Side-chain swaps in a nanobody modelled against a Pseudomonadota toxin

An arginine lying near acidic side chains was the most distinctive residue of the site, which otherwise offered mainly aliphatic and aromatic groups. The target was a toxin from Pseudomonadota, possibly a single domain of it, and the binder was a 115-residue nanobody.

Target sequence: MARKLIRWSPEKDRNLRSDPGRLGIGLRDCARVIIAGQILADIPNPNYPNQRMFVIAIRDYAFAVPYIEENGSIFLKTAFPSRKLTAIYLRRQ

Starting nanobody: QLQLVESGGGLVQAGGSMRLSCAASRNIKRIFVGWHRQAPGKQRELVAKILLTIANYADSVKGRFTISRDNTKNTVYLQMNSLKVEDTAVYYCAARESLSTGLYWGQGTQVTVSS

Folding the sequences together gives this model.
């Protein structure tokens, strides 16, 4: 109850974690990185103009985490690794 | 470019409270803003940072300091309670828009905690 700053769908989290291409990474893992303040960027989502996405690092890859803001909280929609974002945000730092 | 002006520092007795302000020259809602401090003879260290509603703190200040922001005033605050002599330092506001931009730094404000 107390930590409602970051929310997500438990079903989506399970589906992402079971995807072979994500190395067991789901939205709960992304939320841990985000709440710890380990955010590389907050950028527009090019596919959905009313959404933004966090860029975070997990296992040497940048993950895009689309989100929306709801009543003072952050709802994480999905997460995916990106070679483009890895090149932009991890190879320069 | 982004300009940052700190205020609120000064002399305070141990156990006391003080609030620092960092006024930004433009909207800071989606800007990474933090407070750093540098004590004499020590390296500058991150004290607190905020992005959106997500705040993080150095272990040495957890429970005593609170970072917050007022987007209508483009201002970030550091509320410092239960101050200790060890908190004596120059406090700097720092911000960045993205990793492709360097940190923008304010001039700093002195906080001196007397016993």

All structures and outcomes were computed, and none was confirmed by experiment. Residues were numbered sequentially along each chain, not by an antibody scheme. Each variant was made from, and compared with, the best design so far, termed the baseline.

The L51Y swap replaced a CDR2 leucine that rested against target Ile39. Its predicted outcome was a large gain in binding, and the variant became the baseline. Binder Tyr51 hydrogen-bonded to target Asp42 and lay against both that residue and target Phe54. Tyrosine probably suited this mixed surface by offering a ring to the aromatic neighbour and a hydroxyl to the acidic one.

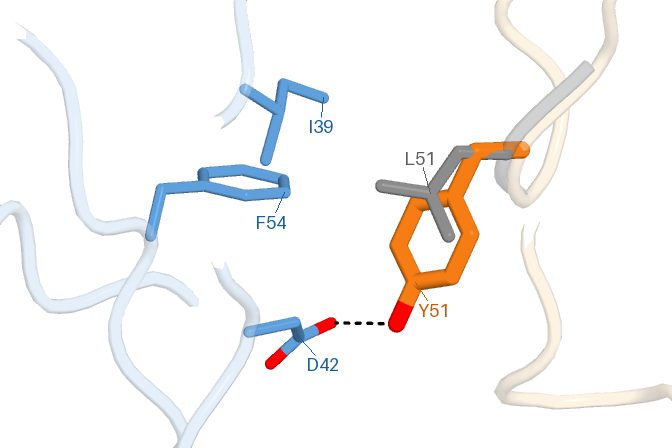
L51Y, with the old side chain in gray, the new one in orange, and target Ile39, Asp42 and Phe54 in blue. Here and below, any dashes link polar atoms that lie close in one sampled model; the text goes by what most predictions agree on, which may be fewer bonds.

R30G removed a CDR1 arginine that formed salt bridges with target Asp42 and Glu69, hydrogen-bonded to target Tyr67, and lay against target Arg52 despite their like charges. The mutant was expected to bind far less avidly than the baseline. It could not be placed reliably on the target, plausibly because glycine supplied none of this polar network.

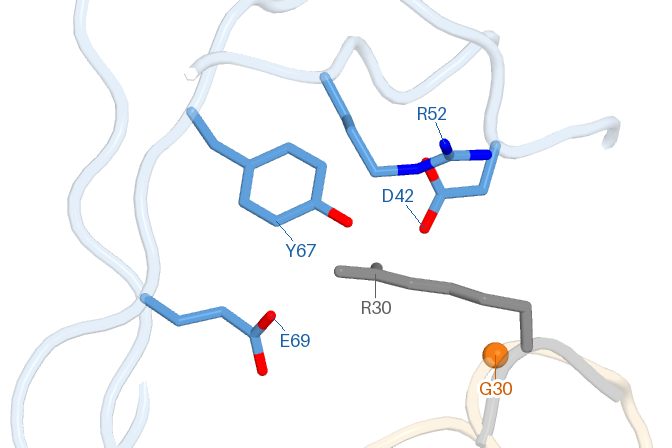
R30G overlaid on the baseline pose, with target Asp42, Arg52, Tyr67 and Glu69.

I54Y was examined at a CDR2 isoleucine that touched target Ile34, Ile35 and Ile74. Modelled binding was essentially unaffected, and the baseline was retained. The tyrosine kept those partners, reached target Ile6 and Ile39, and hydrogen-bonded to the backbone of target Lys4. The pose shifted, adding contacts elsewhere but separating binder Lys49 from target Gly37 and binder Leu52 from target Tyr67, so gains and losses may have cancelled.

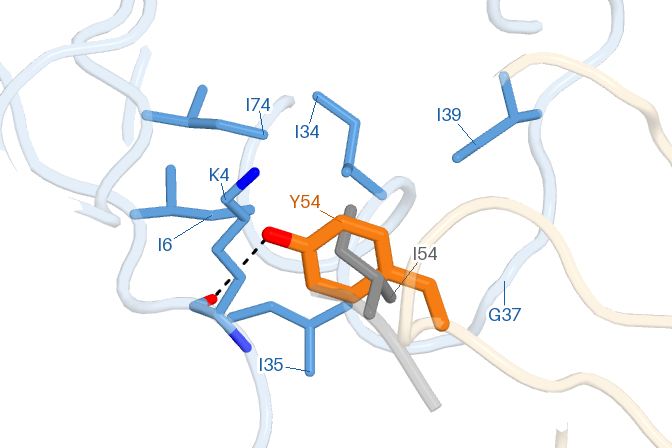
I54Y with target Lys4, Ile6, Ile34, Ile35, Ile39 and Ile74.

L52I altered a CDR2 leucine that sat against target Phe54 and Tyr67. The swap seemed to hurt predicted binding severely, and no dependable pose emerged. Because the two isomers match in size and are similarly hydrophobic, the result suggested that side-chain shape mattered here.

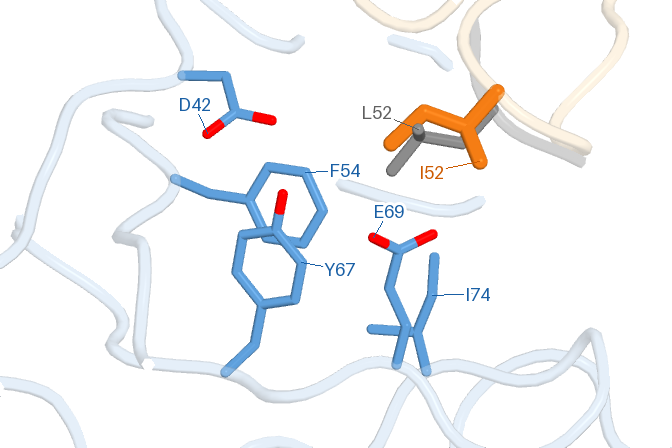
L52I overlaid on the baseline pose, with target Phe54, Tyr67 and Ile74.

R30I put isoleucine in place of the binder arginine that bridged target Asp42 and Glu69. The computed outcome was a large loss of binding. The nanobody's placement became uncertain, suggesting that nonpolar bulk could not stand in for charge and hydrogen bonding.

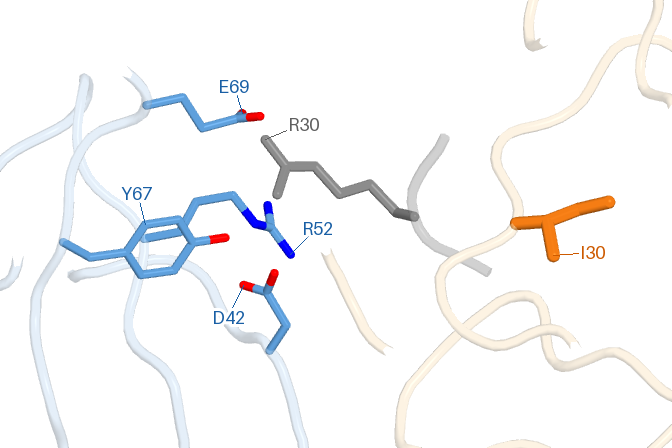
R30I overlaid on the baseline pose, with target Asp42, Arg52, Tyr67 and Glu69.

R30H exchanged the same salt-bridging arginine for histidine. This mutant was predicted to bind much more weakly than the baseline. Binder His30 still touched target Arg52, but the salt bridges and the hydrogen bond to target Tyr67 were gone. Histidine, shorter and mostly neutral, was presumably unable to span the acidic groups.

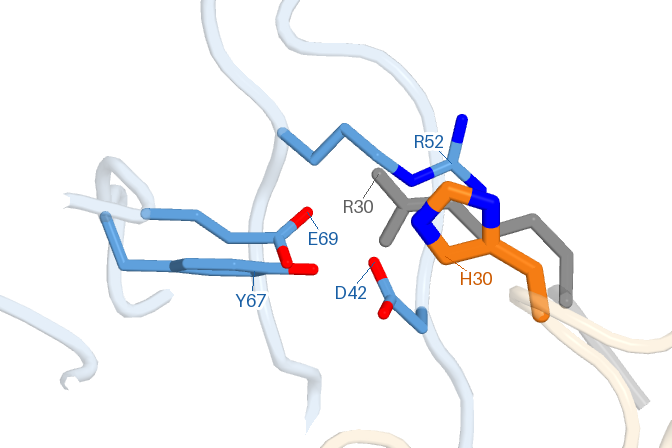
R30H with target Asp42, Arg52, Tyr67 and Glu69.

L52V was examined at the binder leucine adjoining target Phe54 and Tyr67. Modelled binding was greatly diminished, and the complex had no well-defined arrangement. Valine, like isoleucine, branches close to the backbone and may have failed to fit against the aromatic pair.

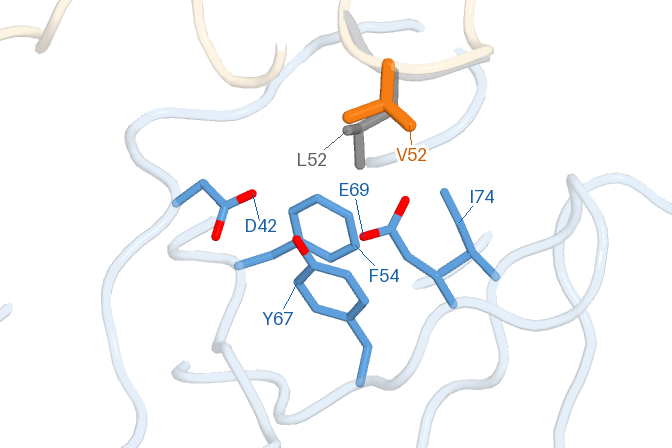
L52V overlaid on the baseline pose, with target Phe54, Tyr67 and Ile74.

L52Y offered those target rings an aromatic partner in place of the leucine. It appeared to hurt predicted binding badly. Binder Tyr52 lay against target Glu69, Gly72 and Ile74 instead, which suggested that the larger side chain did not fit where leucine had.

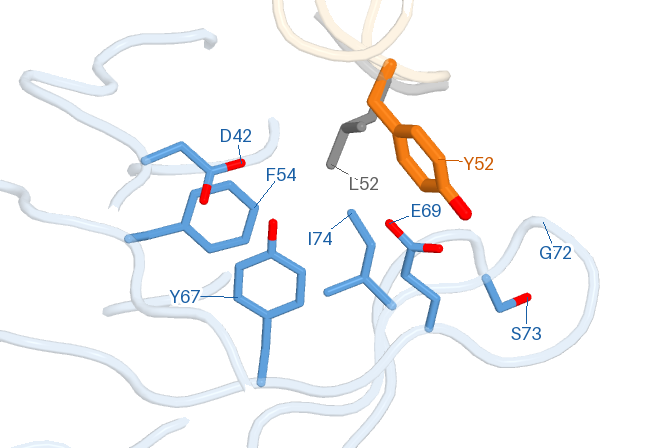
L52Y with target Phe54, Tyr67, Glu69, Gly72 and Ile74.

L52H substituted a smaller, polar ring for the same leucine beside target Phe54 and Tyr67. The predicted outcome was a large loss of binding. Binder His52 touched target Glu69 and Ile74 and missed the aromatic pair. Together, the swaps at this position pointed to a need for leucine's particular shape.

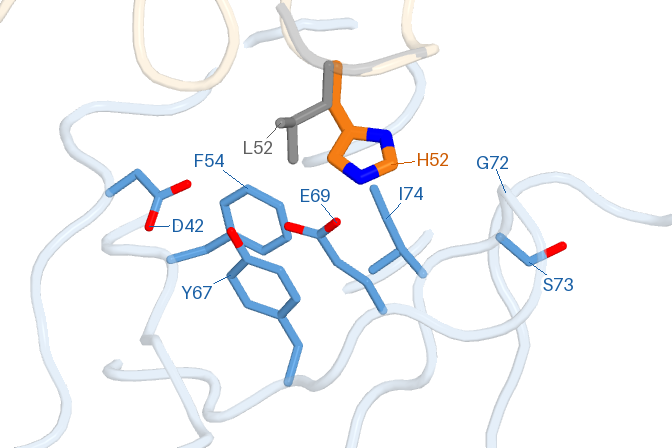
L52H with target Phe54, Tyr67, Glu69 and Ile74.

Y51G removed the binder tyrosine that engaged target Asp42 and Phe54. The mutant was expected to bind far less tightly than the baseline, and its position on the target was unresolved. Loss of the ring and hydroxyl was the likely cause, perhaps compounded by a more flexible CDR2.

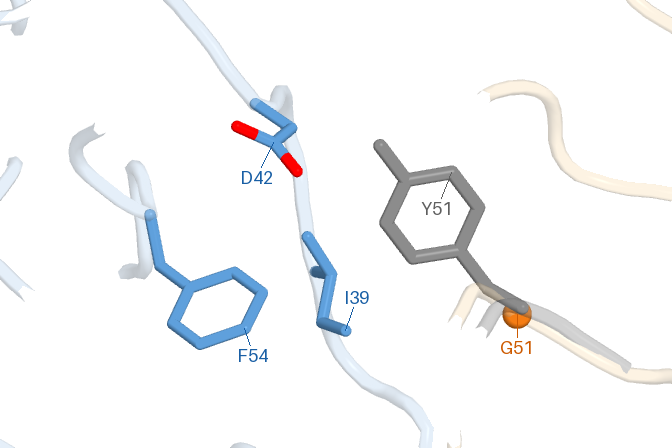
Y51G overlaid on the baseline pose, with target Ile39, Asp42 and Phe54.

F32R was examined at a CDR1 phenylalanine that leaned on target Ile39. Computed binding was diminished. Binder Arg32 hydrogen-bonded to the backbone of that isoleucine, while binder Lys49 and Asn56 lost their hydrogen bonds to target Gly37. The new bond apparently did not repay these losses and the missing nonpolar contact.

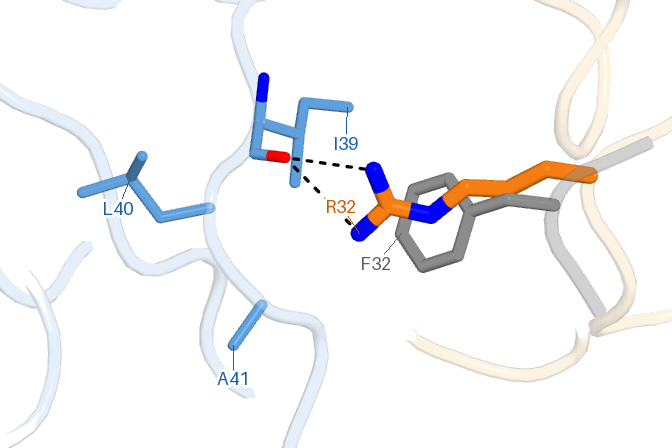
F32R with target Ile39, Leu40 and Ala41.

K29P replaced a CDR1 lysine that formed a salt bridge with target Glu69. The swap seemed to weaken predicted binding. Binder Pro29 made no persistent contact with the target. The lost charge pair was a likely reason, although proline may also have constrained the loop.

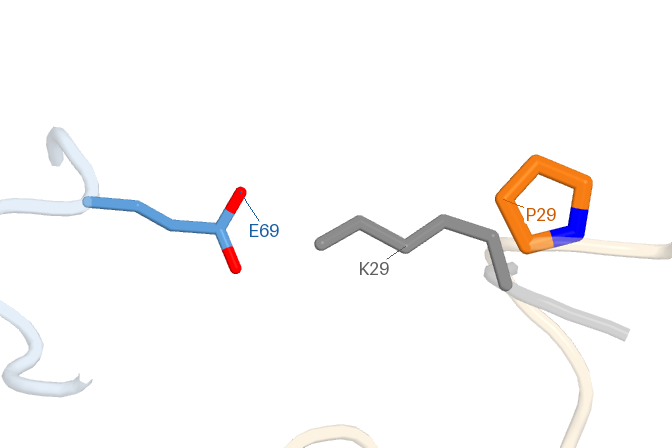
K29P with target Glu69.

T53I changed a CDR2 threonine that only grazed target Leu5, Gly72 and Ile74. The modelled outcome was a gain in binding, and the swap joined L51Y in the baseline. Binder Ile53 settled against target Leu5, Ser73 and Ile74. The larger, nonpolar side chain probably filled space that threonine had left open.

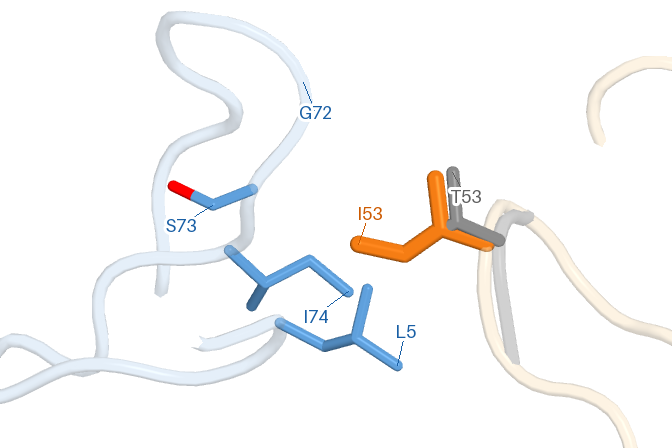
T53I with target Leu5, Gly72, Ser73 and Ile74.

I54V shortened the binder isoleucine that contacted target Ile34, Ile35 and Ile74. The mutant was predicted to bind less avidly than the new baseline. Valine kept the helical pair, target Ile34 and Ile35, but no longer reached target Ile74, and binder Asn56 ceased to rest against target Ala36. This position seemed to need enough length to span helix and strand, which isoleucine and tyrosine both had.

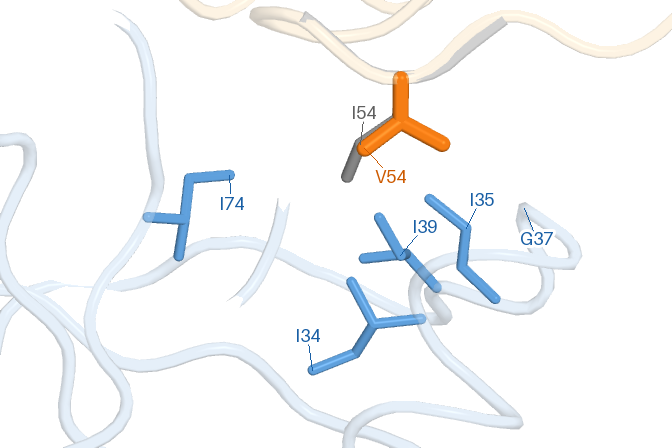
I54V with target Ile34, Ile35 and Ile74.

R30E was examined as a charge reversal of the binder arginine paired with target Asp42 and Glu69. Predicted binding was sharply reduced, and no trustworthy pose was obtained. Repulsion from the target carboxylates may have contributed, but neutral replacements had also fared poorly, so losing arginine was probably enough.

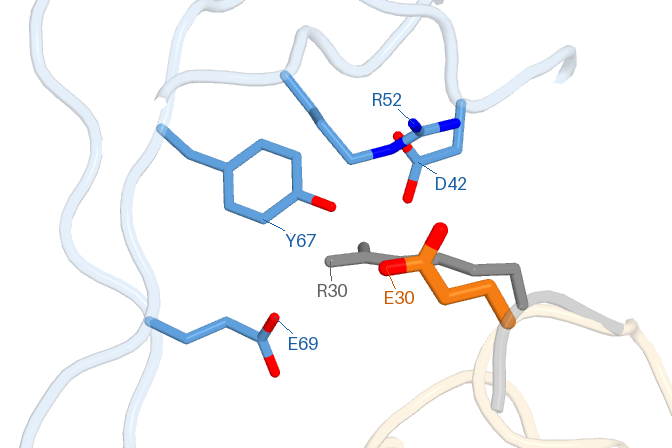
R30E overlaid on the baseline pose, with target Asp42, Arg52, Tyr67 and Glu69.

N56V replaced a CDR2 asparagine that touched target Ala36 and hydrogen-bonded to the target backbone at Ile35, Ala36 and Gly37. It appeared to hurt modelled binding. Valine kept only the nonpolar contact with target Ala36, and binder Lys49 lost its hold on target Gly37. The backbone at this helix end probably favored a partner able to form hydrogen bonds.

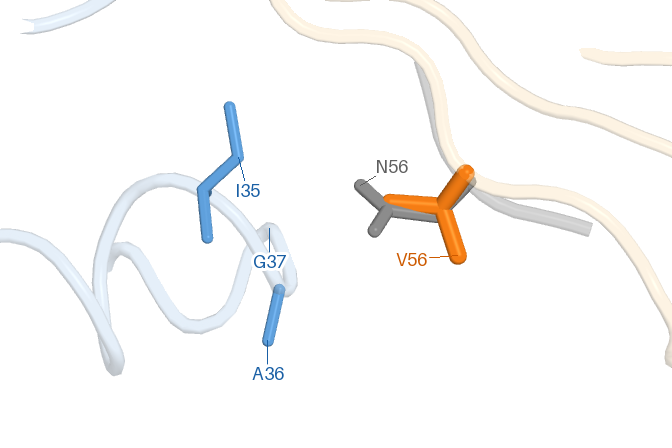
N56V with target Ile35, Ala36 and Gly37.

I54D introduced aspartate where the binder isoleucine met target Ile34, Ile35 and Ile74. The computed outcome was a large loss of binding. The variant found no reliable placement, consistent with the cost of burying a short, charged side chain among hydrocarbon groups.

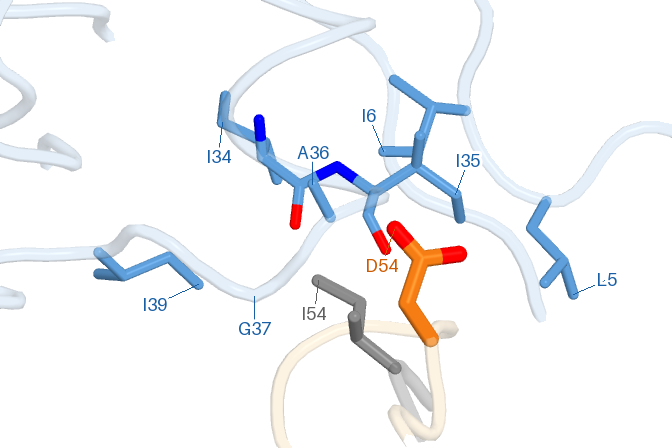
I54D overlaid on the baseline pose, with target Ile34, Ile35 and Ile39.

L99G removed a CDR3 leucine side chain that lay against target Leu40. The mutant was expected to bind more avidly than the baseline and was carried forward. The backbone of binder Gly99 hydrogen-bonded to the backbone of target Leu40 and to target Arg92. Binder Arg96 and Ser98 also gained hydrogen bonds to the target backbone, at Ile39 and Asp42 respectively. Glycine's small size and flexibility may have let CDR3 lie closer along the target strand.

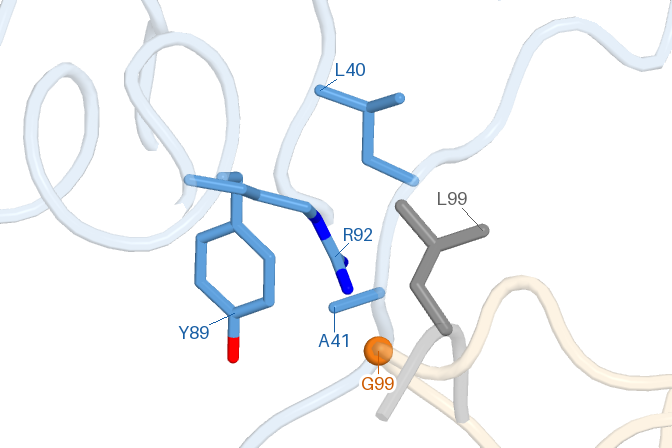
L99G with target Leu40, Ala41, Tyr89 and Arg92.

The best design overall combined L51Y, T53I and L99G. It ranked far above the starting nanobody in predicted binding, and its interface was modelled with confidence.

Final nanobody: QLQLVESGGGLVQAGGSMRLSCAASRNIKRIFVGWHRQAPGKQRELVAKIYLIIANYADSVKGRFTISRDNTKNTVYLQMNSLKVEDTAVYYCAARESGSTGLYWGQGTQVTVSS

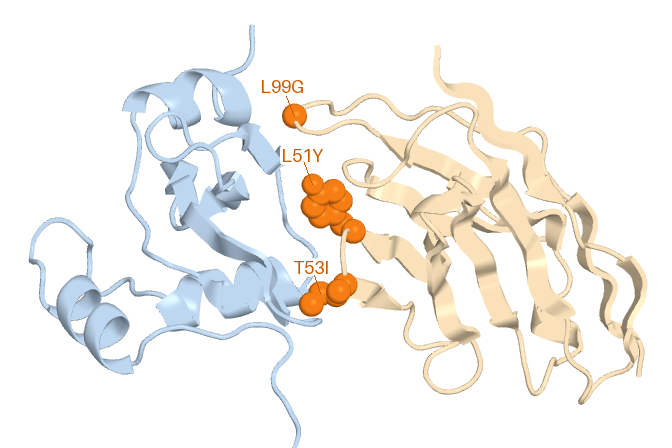
The final complex, with the target in pale blue, the binder in pale orange, and side chains that differ from the start as orange spheres.

Overall, the predictions favored a binder with positive charge in CDR1, a closely fitted, largely hydrophobic CDR2, and a CDR3 able to hydrogen-bond along the target backbone. In CDR1, this meant Arg30 for target Asp42, Tyr67 and Glu69, Lys29 for target Glu69, and Phe32 for target Ile39. In CDR2, it meant the ring and hydroxyl of Tyr51 for target Phe54 and Asp42, Leu52 for target Phe54 and Tyr67, and nonpolar Ile53 and Ile54 around target Ile74, with tyrosine tolerated at binder position 54. The amide of binder Asn56 and the small Gly99 suited the target's exposed backbone. The predictions weighed most heavily against any tested replacement of binder Arg30 or Leu52, glycine at binder position 51, and aspartate at 54. They also disfavored proline at binder position 29, arginine at 32, and valine at 54 or 56.